Researcher: The surface this nanobody covers is a mostly helical patch, part hydrophobic and part charged, on a TetR family transcriptional regulator from Cupriavidus.

The target sequence is: MASPASNTATPSHRPPQRMTRRGEEKRALILSTAADMFLEHGYDGVSLDDIVKACGGSKTNVYSFFGGKDGLFVAVVERLCDRFLEKTEKGVDVSHCDAAQGLDKIAHSFLQSLLEERHLAFLRLIFAESRRFPALGKAWYTRGPAATCAYVAAFLGSQQAKGTRLSASPEVSARLFHGMVLASVLHRTLATGIRPDDSEIDALVRDAVAVIVPAIDAGAPSAVPRKR

The starting binder is: QLQLQESGPGLVKPSETLSLTCTVSGGSTLTLTHYWGWIRQPPGKGLEWIGDILPDVIAHYNPSLENRVTISVDTSKNQFSLKLSSVTAADTAVYYCARARRESSYGLGFDVRGQGTLVTVSS

In silico complex, binder last:
Amino acid sequence: MASPASNTATPSHRPPQRMTRRGEEKRALILSTAADMFLEHGYDGVSLDDIVKACGGSKTNVYSFFGGKDGLFVAVVERLCDRFLEKTEKGVDVSHCDAAQGLDKIAHSFLQSLLEERHLAFLRLIFAESRRFPALGKAWYTRGPAATCAYVAAFLGSQQAKGTRLSASPEVSARLFHGMVLASVLHRTLATGIRPDDSEIDALVRDAVAVIVPAIDAGAPSAVPRKR
Amino acid sequence: QLQLQESGPGLVKPSETLSLTCTVSGGSTLTLTHYWGWIRQPPGKGLEWIGDILPDVIAHYNPSLENRVTISVDTSKNQFSLKLSSVTAADTAVYYCARARRESSYGLGFDVRGQGTLVTVSS
Repeated sequence: MASPASNTATPSHRPPQRMTRRGEEKRALILSTAADMFLEHGYDGVSLDDIVKACGGSKTNVYSFFGGKDGLFVAVVERLCDRFLEKTEKGVDVSHCDAAQGLDKIAHSFLQSLLEERHLAFLRLIFAESRRFPALGKAWYTRGPAATCAYVAAFLGSQQAKGTRLSASPEVSARLFHGMVLASVLHRTLATGIRPDDSEIDALVRDAVAVIVPAIDAGAPSAVPRKR
Repeated sequence: QLQLQESGPGLVKPSETLSLTCTVSGGSTLTLTHYWGWIRQPPGKGLEWIGDILPDVIAHYNPSLENRVTISVDTSKNQFSLKLSSVTAADTAVYYCARARRESSYGLGFDVRGQGTLVTVSS
């Protein structure tokens, strides 16, 4: 019944672009080339001629695949978000973790990916250009922080279904955890260039986990008197 | 090694809601990089995309169906589901659950597909 060569149409309510494998490879090459150039030189510092010269494509390819430089820029942002998520997911396997173990793994993977030089350059580009290009800011938010926060919420929801006590609902806990782990690191690193070392990361994650998944007293008698 | 298996009633009465579940094994519905979707093939016709979802973030539905379709994910059960309301005979089809890679390029479609289950809408 199912075939490996089944319909390859892209799932989206945006009109799908139907391309051959060779066309897909060319589109991907233009995207990766443009991503490198935009990260290094910013939007205004890169021309379509520069991109075509670097990767061997044509301006016709850029217009047909992306609708021009602005469409290419948004596609680059989407690609960079997807690459960040891909790296993050490779670094985390929570299928056999309790809540605390899973949050610890998730946070370390998020921070490892976040603190890569290429990703920090990407964040600087987003914040520099998002007011000028609202579609770019929306693409980044939806594919980046919204997706990673939802991932944490889904994980915590599954843990709560198994009986884990959380400090708040899975959705609220995820927003708080996401903020605690990422904000202080981002503020310092983006503002000063100073990256936390492994011990600082470990302590931050441990503290954030403890806030979200409070320890349950082990070995306490089964008395349930009211607390004072 | 990821496997998808559809389940649900094979017969649904007109005007009722078609409800299918896809069970995921050999992998997890908890993902940052893939979305989960449904396609169908009516008798004698080609494949029709119904919709897909990245859990708790974005759902995309075929515009022709969007007022009647809901896709959801239950990470705790490692399942995702389809609900199609107000069905008619035109909704008789083989329904497949599927996984698609999240790509900004729209390069490839679904990369893993279930075996399919026939749902007949009949009074």

How do they meet?

Modeller: All structures and binding effects here are computed predictions, with no laboratory measurement behind them. Numbering runs sequentially along each chain, without an antibody scheme. The binder's CDR1 lies against the target helices bearing E89 and Y151, while CDR3 reaches target E78, D82, E86 and R143. Each candidate is compared with the template, the best design so far.

Researcher: In CDR1, binder T31 hydrogen-bonds to target E89. What does T31V do?

Modeller: It is predicted to impair binding severely, and no reliable pose emerges. Valine has threonine's shape without its hydroxyl, which suggests that the bond to E89 matters.

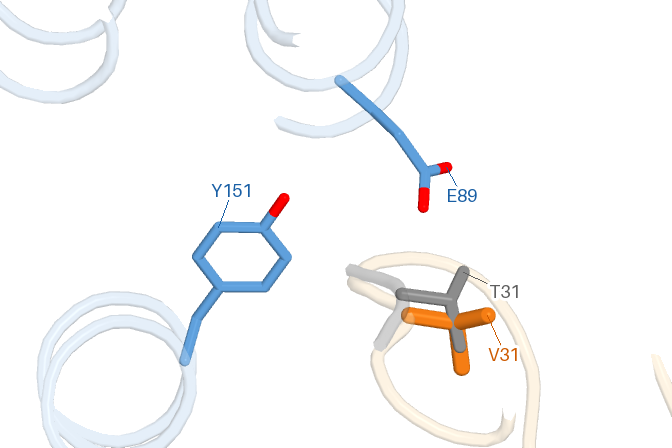
T31V beside target E89 and Y151, with the old side chain gray, the new one orange and target residues blue. Here and below, any dashes link polar atoms that lie close in one sampled model; the description keeps to bonds found in a majority of the models.

Researcher: Binder L30 rests against target Y151, A154 and F155. What about L30V?

Modeller: That candidate is far inferior by the score and cannot be placed with confidence. Valine is still hydrophobic, but probably too short to fill this patch.

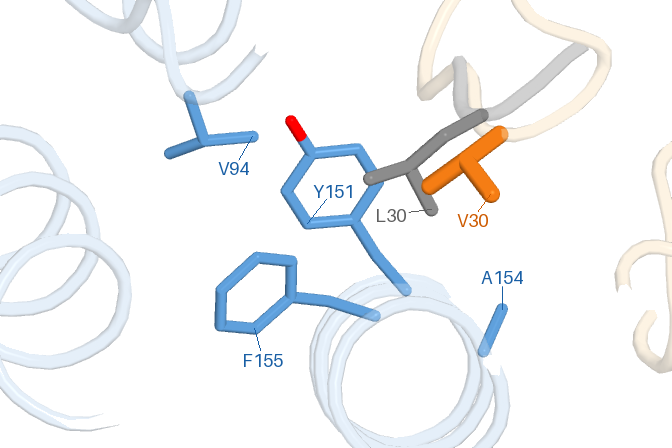
L30V with target V94, Y151, A154 and F155.

Researcher: In CDR2, H60 only grazes target S12. How does H60Y fare?

Modeller: It is predicted to improve binding and becomes the template. Y60 lies against target A9 and H13, and the pose shifts, bringing binder V57 onto target T142. The larger ring may offer more packing surface, though the shift could also contribute.

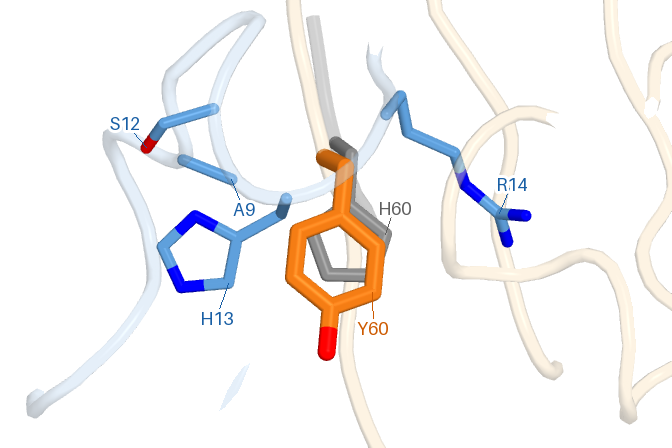
H60Y with target A9, S12, H13 and R14.

Researcher: And L108Y in CDR3, where the leucine leans on target R18?

Modeller: Predicted binding is essentially unchanged, so the template stays. The tyrosine finds no lasting partner, and in the shifted pose binder T33 leaves target L85. The R18 contact seems dispensable.

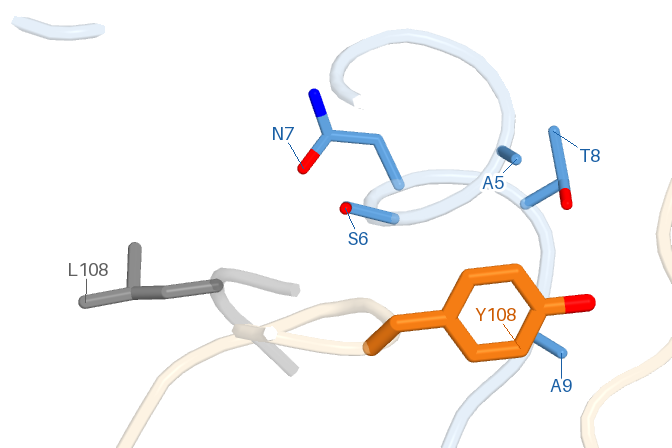
L108Y with target A5 through A9, the old binder overlaid on the new pose.

Researcher: Binder A59, in CDR2, brushes target S6. What happens with A59L?

Modeller: It is about level by the score and is not kept. Leucine merely brushes target A5. As the pose shifts, binder P63 meets target H13 while binder T33 loses target L85, perhaps an even trade.

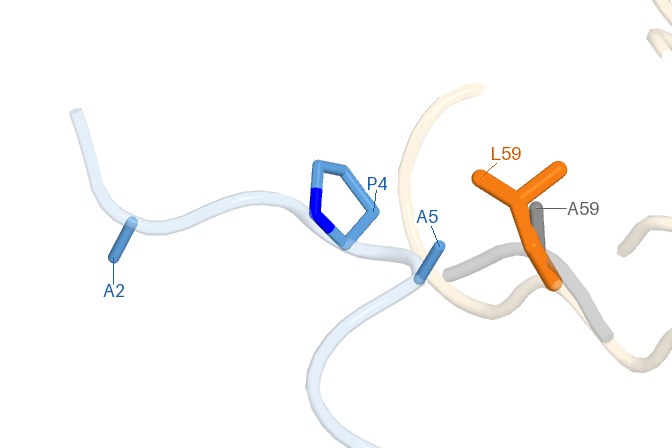
A59L with target A2, P4 and A5.

Researcher: G107 in CDR3 has only a glancing contact with target P16. What does G107L change?

Modeller: Predicted binding hardly moves, and the template keeps glycine. The leucine makes no persistent contact, so it probably adds nothing to the interface.

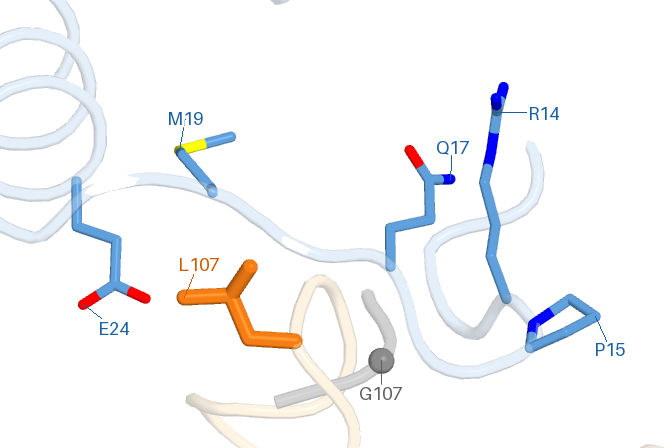
G107L with target R14, P15, Q17, M19 and E24.

Researcher: P55 in CDR2 just reaches target A150. How about P55Q?

Modeller: This mutation is predicted to boost binding and is carried forward. Glutamine only skims target A150 and A154. The pose shifts: binder V57 trades target T142 and A147 for A150, and binder R101 loses its salt bridge to target E86. These contacts do not readily explain the gain, although removing proline may let the loop settle differently.

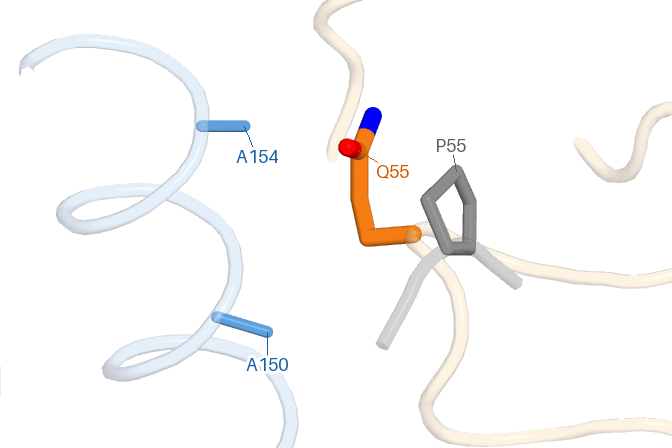
P55Q with target A150 and A154.

Researcher: R102 in CDR3 lies against target D82 and forms a salt bridge with it. It also hydrogen-bonds to the backbone of target R143, close to that residue's positive charge. What follows from R102P?

Modeller: The candidate is inferior by the score, so arginine stays. Proline makes only faint contact with target E86. The altered pose pairs binder D52 with target R14, but that salt bridge apparently cannot replace the arginine's interactions. Proline may also constrain the loop.

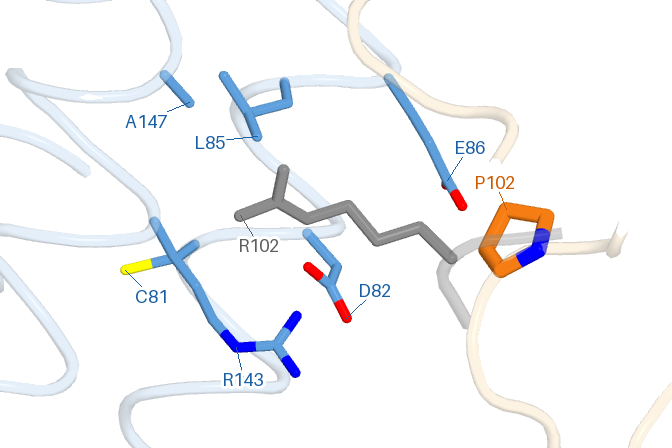
R102P with target D82, L85, E86 and R143.

Researcher: Back at binder L30, against target Y151, A154 and F155, what does L30W do?

Modeller: It is predicted to diminish binding sharply, leaving no trustworthy pose. Tryptophan is probably too bulky. Taken with valine, this suggests a site that selects for leucine's size and shape.

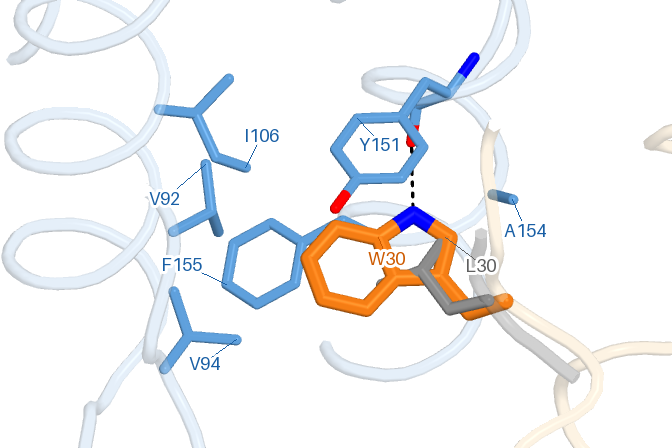
L30W with target V92, V94, I106, Y151, A154 and F155.

Researcher: V57 in CDR2 now sits on target A146 and A150. And V57Y?

Modeller: The score shows little difference, and valine remains. Tyrosine covers target A146, A147 and A150 and hydrogen-bonds to the T142 backbone. With the pose shifted, binder T75 gains target S158, but binder I58 loses target T142 and R143. The gains and losses plausibly cancel.

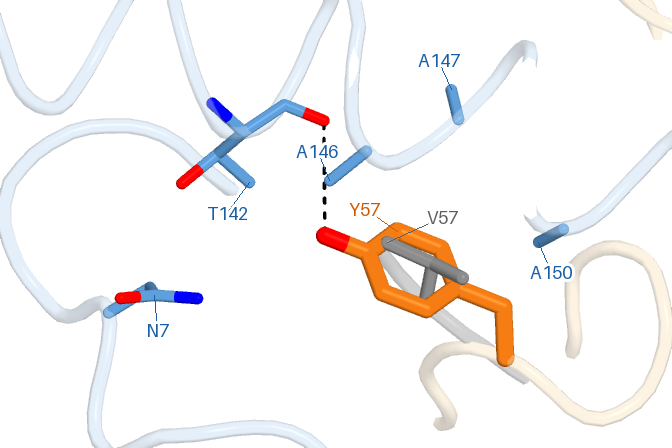
V57Y with target T142, A146, A147 and A150.

Researcher: What about T31D, at the binder threonine that hydrogen-bonds to target E89?

Modeller: It is predicted to impair binding greatly, with no dependable pose. Aspartate probably repels E89. Like valine, it also lacks the hydroxyl that can donate a hydrogen bond there.

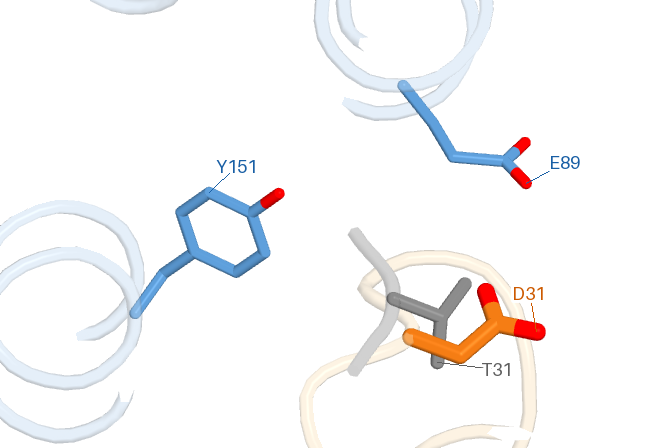
T31D with target E89 and Y151.

Researcher: In the template's CDR3, S104 has no stable target contact and G107 grazes target P16. What do S104G and G107L do together?

Modeller: The pair is superior by the score, and both enter the template. The G104 backbone hydrogen-bonds to target D82 and R143, while L107 has no regular partner. In the new pose, binder Y35 bonds to target R143, binder V57 regains target A147, and binder E103 forms a salt bridge with target R27. Binder R102 gives up D82 but also escapes the like charge of R143.

Glycine may let the backbone approach more closely. G107L alone is neutral on an earlier template, which fits that reading, but no candidate has S104G alone, so the gain belongs to the pair.

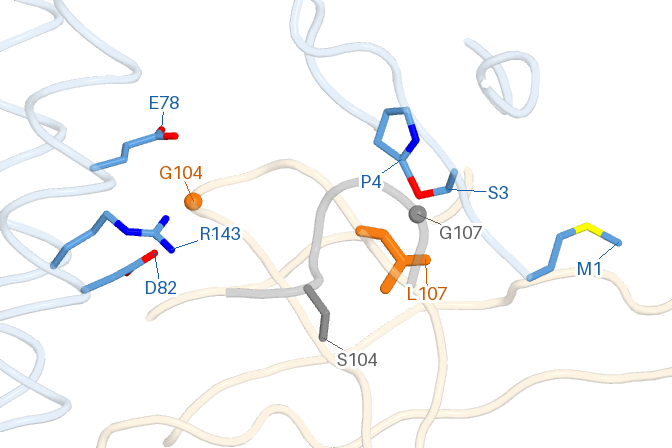
S104G and G107L with target M1, S3, P4, E78, D82 and R143, the old binder overlaid on the new pose.

Researcher: Besides pairing with target R27, binder E103 touches target L31. How does E103D compare?

Modeller: Predicted binding holds about steady, and glutamate is retained. The shorter aspartate bridges to target R27 and R79, but loses L31 and sits near the negative charge of target D82. Those costs may offset the added bridge.

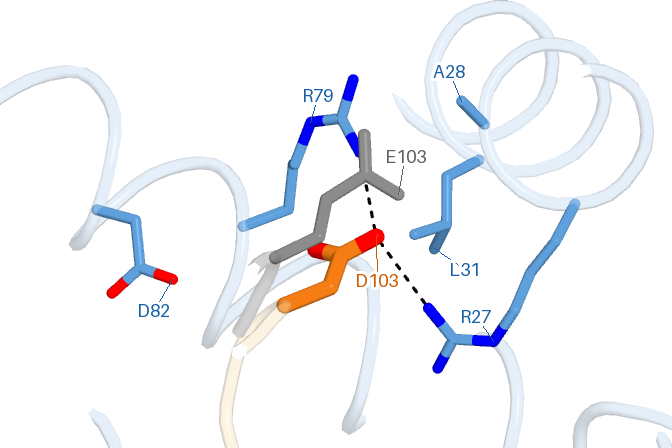
E103D with target R27, L31, R79 and D82.

Researcher: Binder G104 bonds through its backbone to target D82 and R143. What happens with G104Y?

Modeller: It is far inferior by the score. Tyrosine loses those bonds and scarcely reaches target E24. As the pose moves, binder S105 swaps its backbone bond to target E78 for a bond to E24, and binder E103 and V57 lose target R27 and A147, respectively. The ring probably cannot fit where glycine sits.

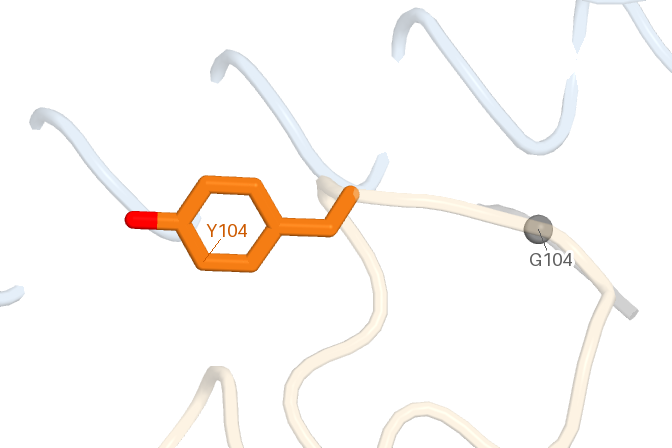
G104Y, the old binder overlaid on the new pose, with no target residue near enough to draw.

Researcher: L32 in CDR1 nestles among target L85, T88, E89, T148 and Y151, with a backbone hydrogen bond to E89. Y106 in CDR3 rests on target M19 and R27. What about L32Y with Y106N?

Modeller: Together they are predicted to diminish binding greatly, and the pose is uncertain. Tyrosine could crowd the leucine's pocket, and asparagine could forfeit the ring's packing, but their effects cannot be separated.

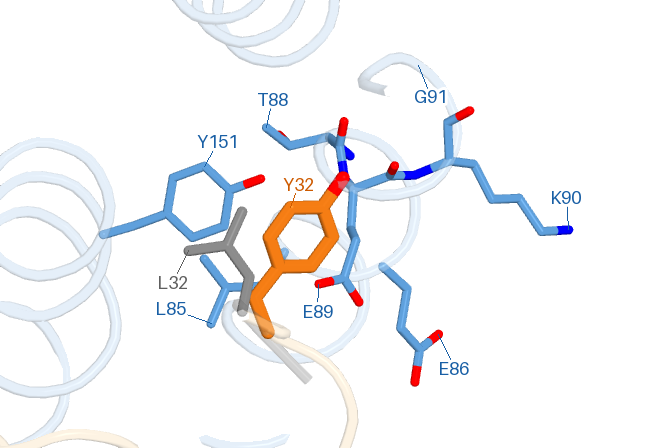
L32Y with target L85, T88, E89 and Y151, the variant overlaid on the earlier design's pose.

Researcher: And L32H alone, replacing the binder leucine in that same pocket?

Modeller: That mutation is predicted to impair binding heavily. Histidine keeps target L85, Y151 and the backbone bond to E89, but no longer packs against T88, E89 or T148. The pose shifts, and binder T33 adds a backbone bond to E89. A flat, polar ring likely fills this pocket less well than leucine.

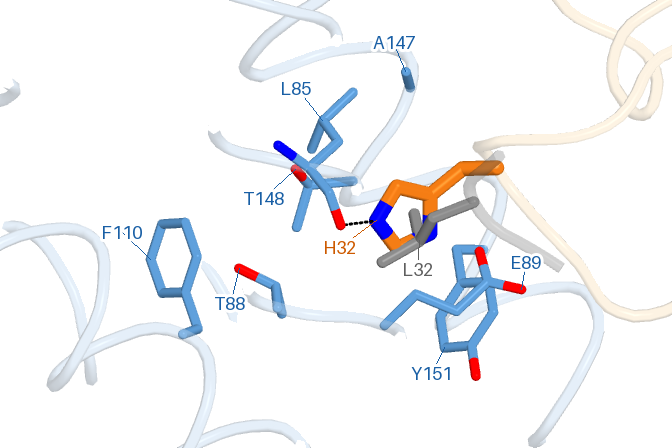
L32H with target L85, T88, E89, F110, T148 and Y151.

Researcher: What does G104H do at the binder glycine bonded to target D82 and R143?

Modeller: By the score it is greatly inferior. Histidine loses both bonds and only grazes target E24. The shifted binder gains salt bridges from R101 to target E86 and from E103 to target R83, plus a backbone bond from S105 to E24. However, binder E103, V57 and I58 lose target R27, A147 and R143, respectively. As with tyrosine, bulk seems to displace the loop.

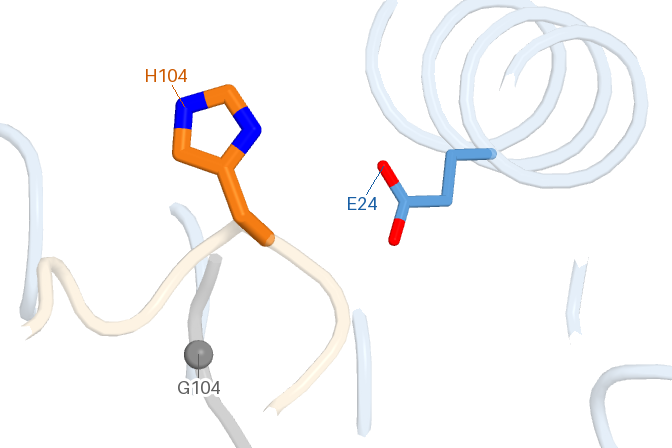
G104H with target E24, the old binder overlaid on the new pose.

Researcher: Which design is best overall?

Modeller: The template carrying H60Y, P55Q, S104G and G107L. It is far superior to the start by the score, and its interface is predicted with confidence.

Its sequence is: QLQLQESGPGLVKPSETLSLTCTVSGGSTLTLTHYWGWIRQPPGKGLEWIGDILQDVIAYYNPSLENRVTISVDTSKNQFSLKLSSVTAADTAVYYCARARREGSYLLGFDVRGQGTLVTVSS

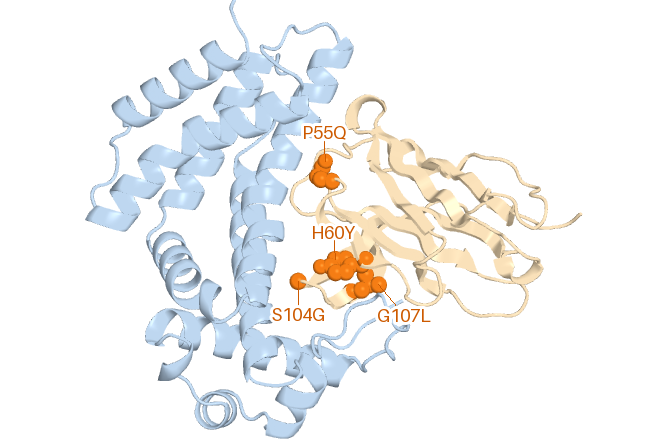
The whole final complex, target pale blue and binder pale orange, with side chains that differ from the start as orange spheres.

Researcher: What does this target want from a binder?

Modeller: In CDR1, the predictions favor leucine at 30 against target Y151, A154 and F155, and leucine at 32 between target L85 and Y151. Beside them, the hydroxyl-bearing T31 and T33 bond to target E89.

In CDR3, they favor glycine at 104, whose backbone meets target D82 and R143, and either acidic residue at 103, facing target R27. Binder S105 bonds to target E78, and binder Y106 covers target M19 and R27.

In CDR2, they favor Q55 and Y60. In the final pose, Y60 joins binder Y35 in bonding to target R143, while the binder's hydrophobic V57 and I58 lie along that helix.

The predictions argue against resizing the leucine at 30, losing the hydroxyl at 31, putting histidine at 32 or proline at 102, and placing a ring at 104. Larger side chains alone at 57, 59, 107 or 108 bring no predicted benefit.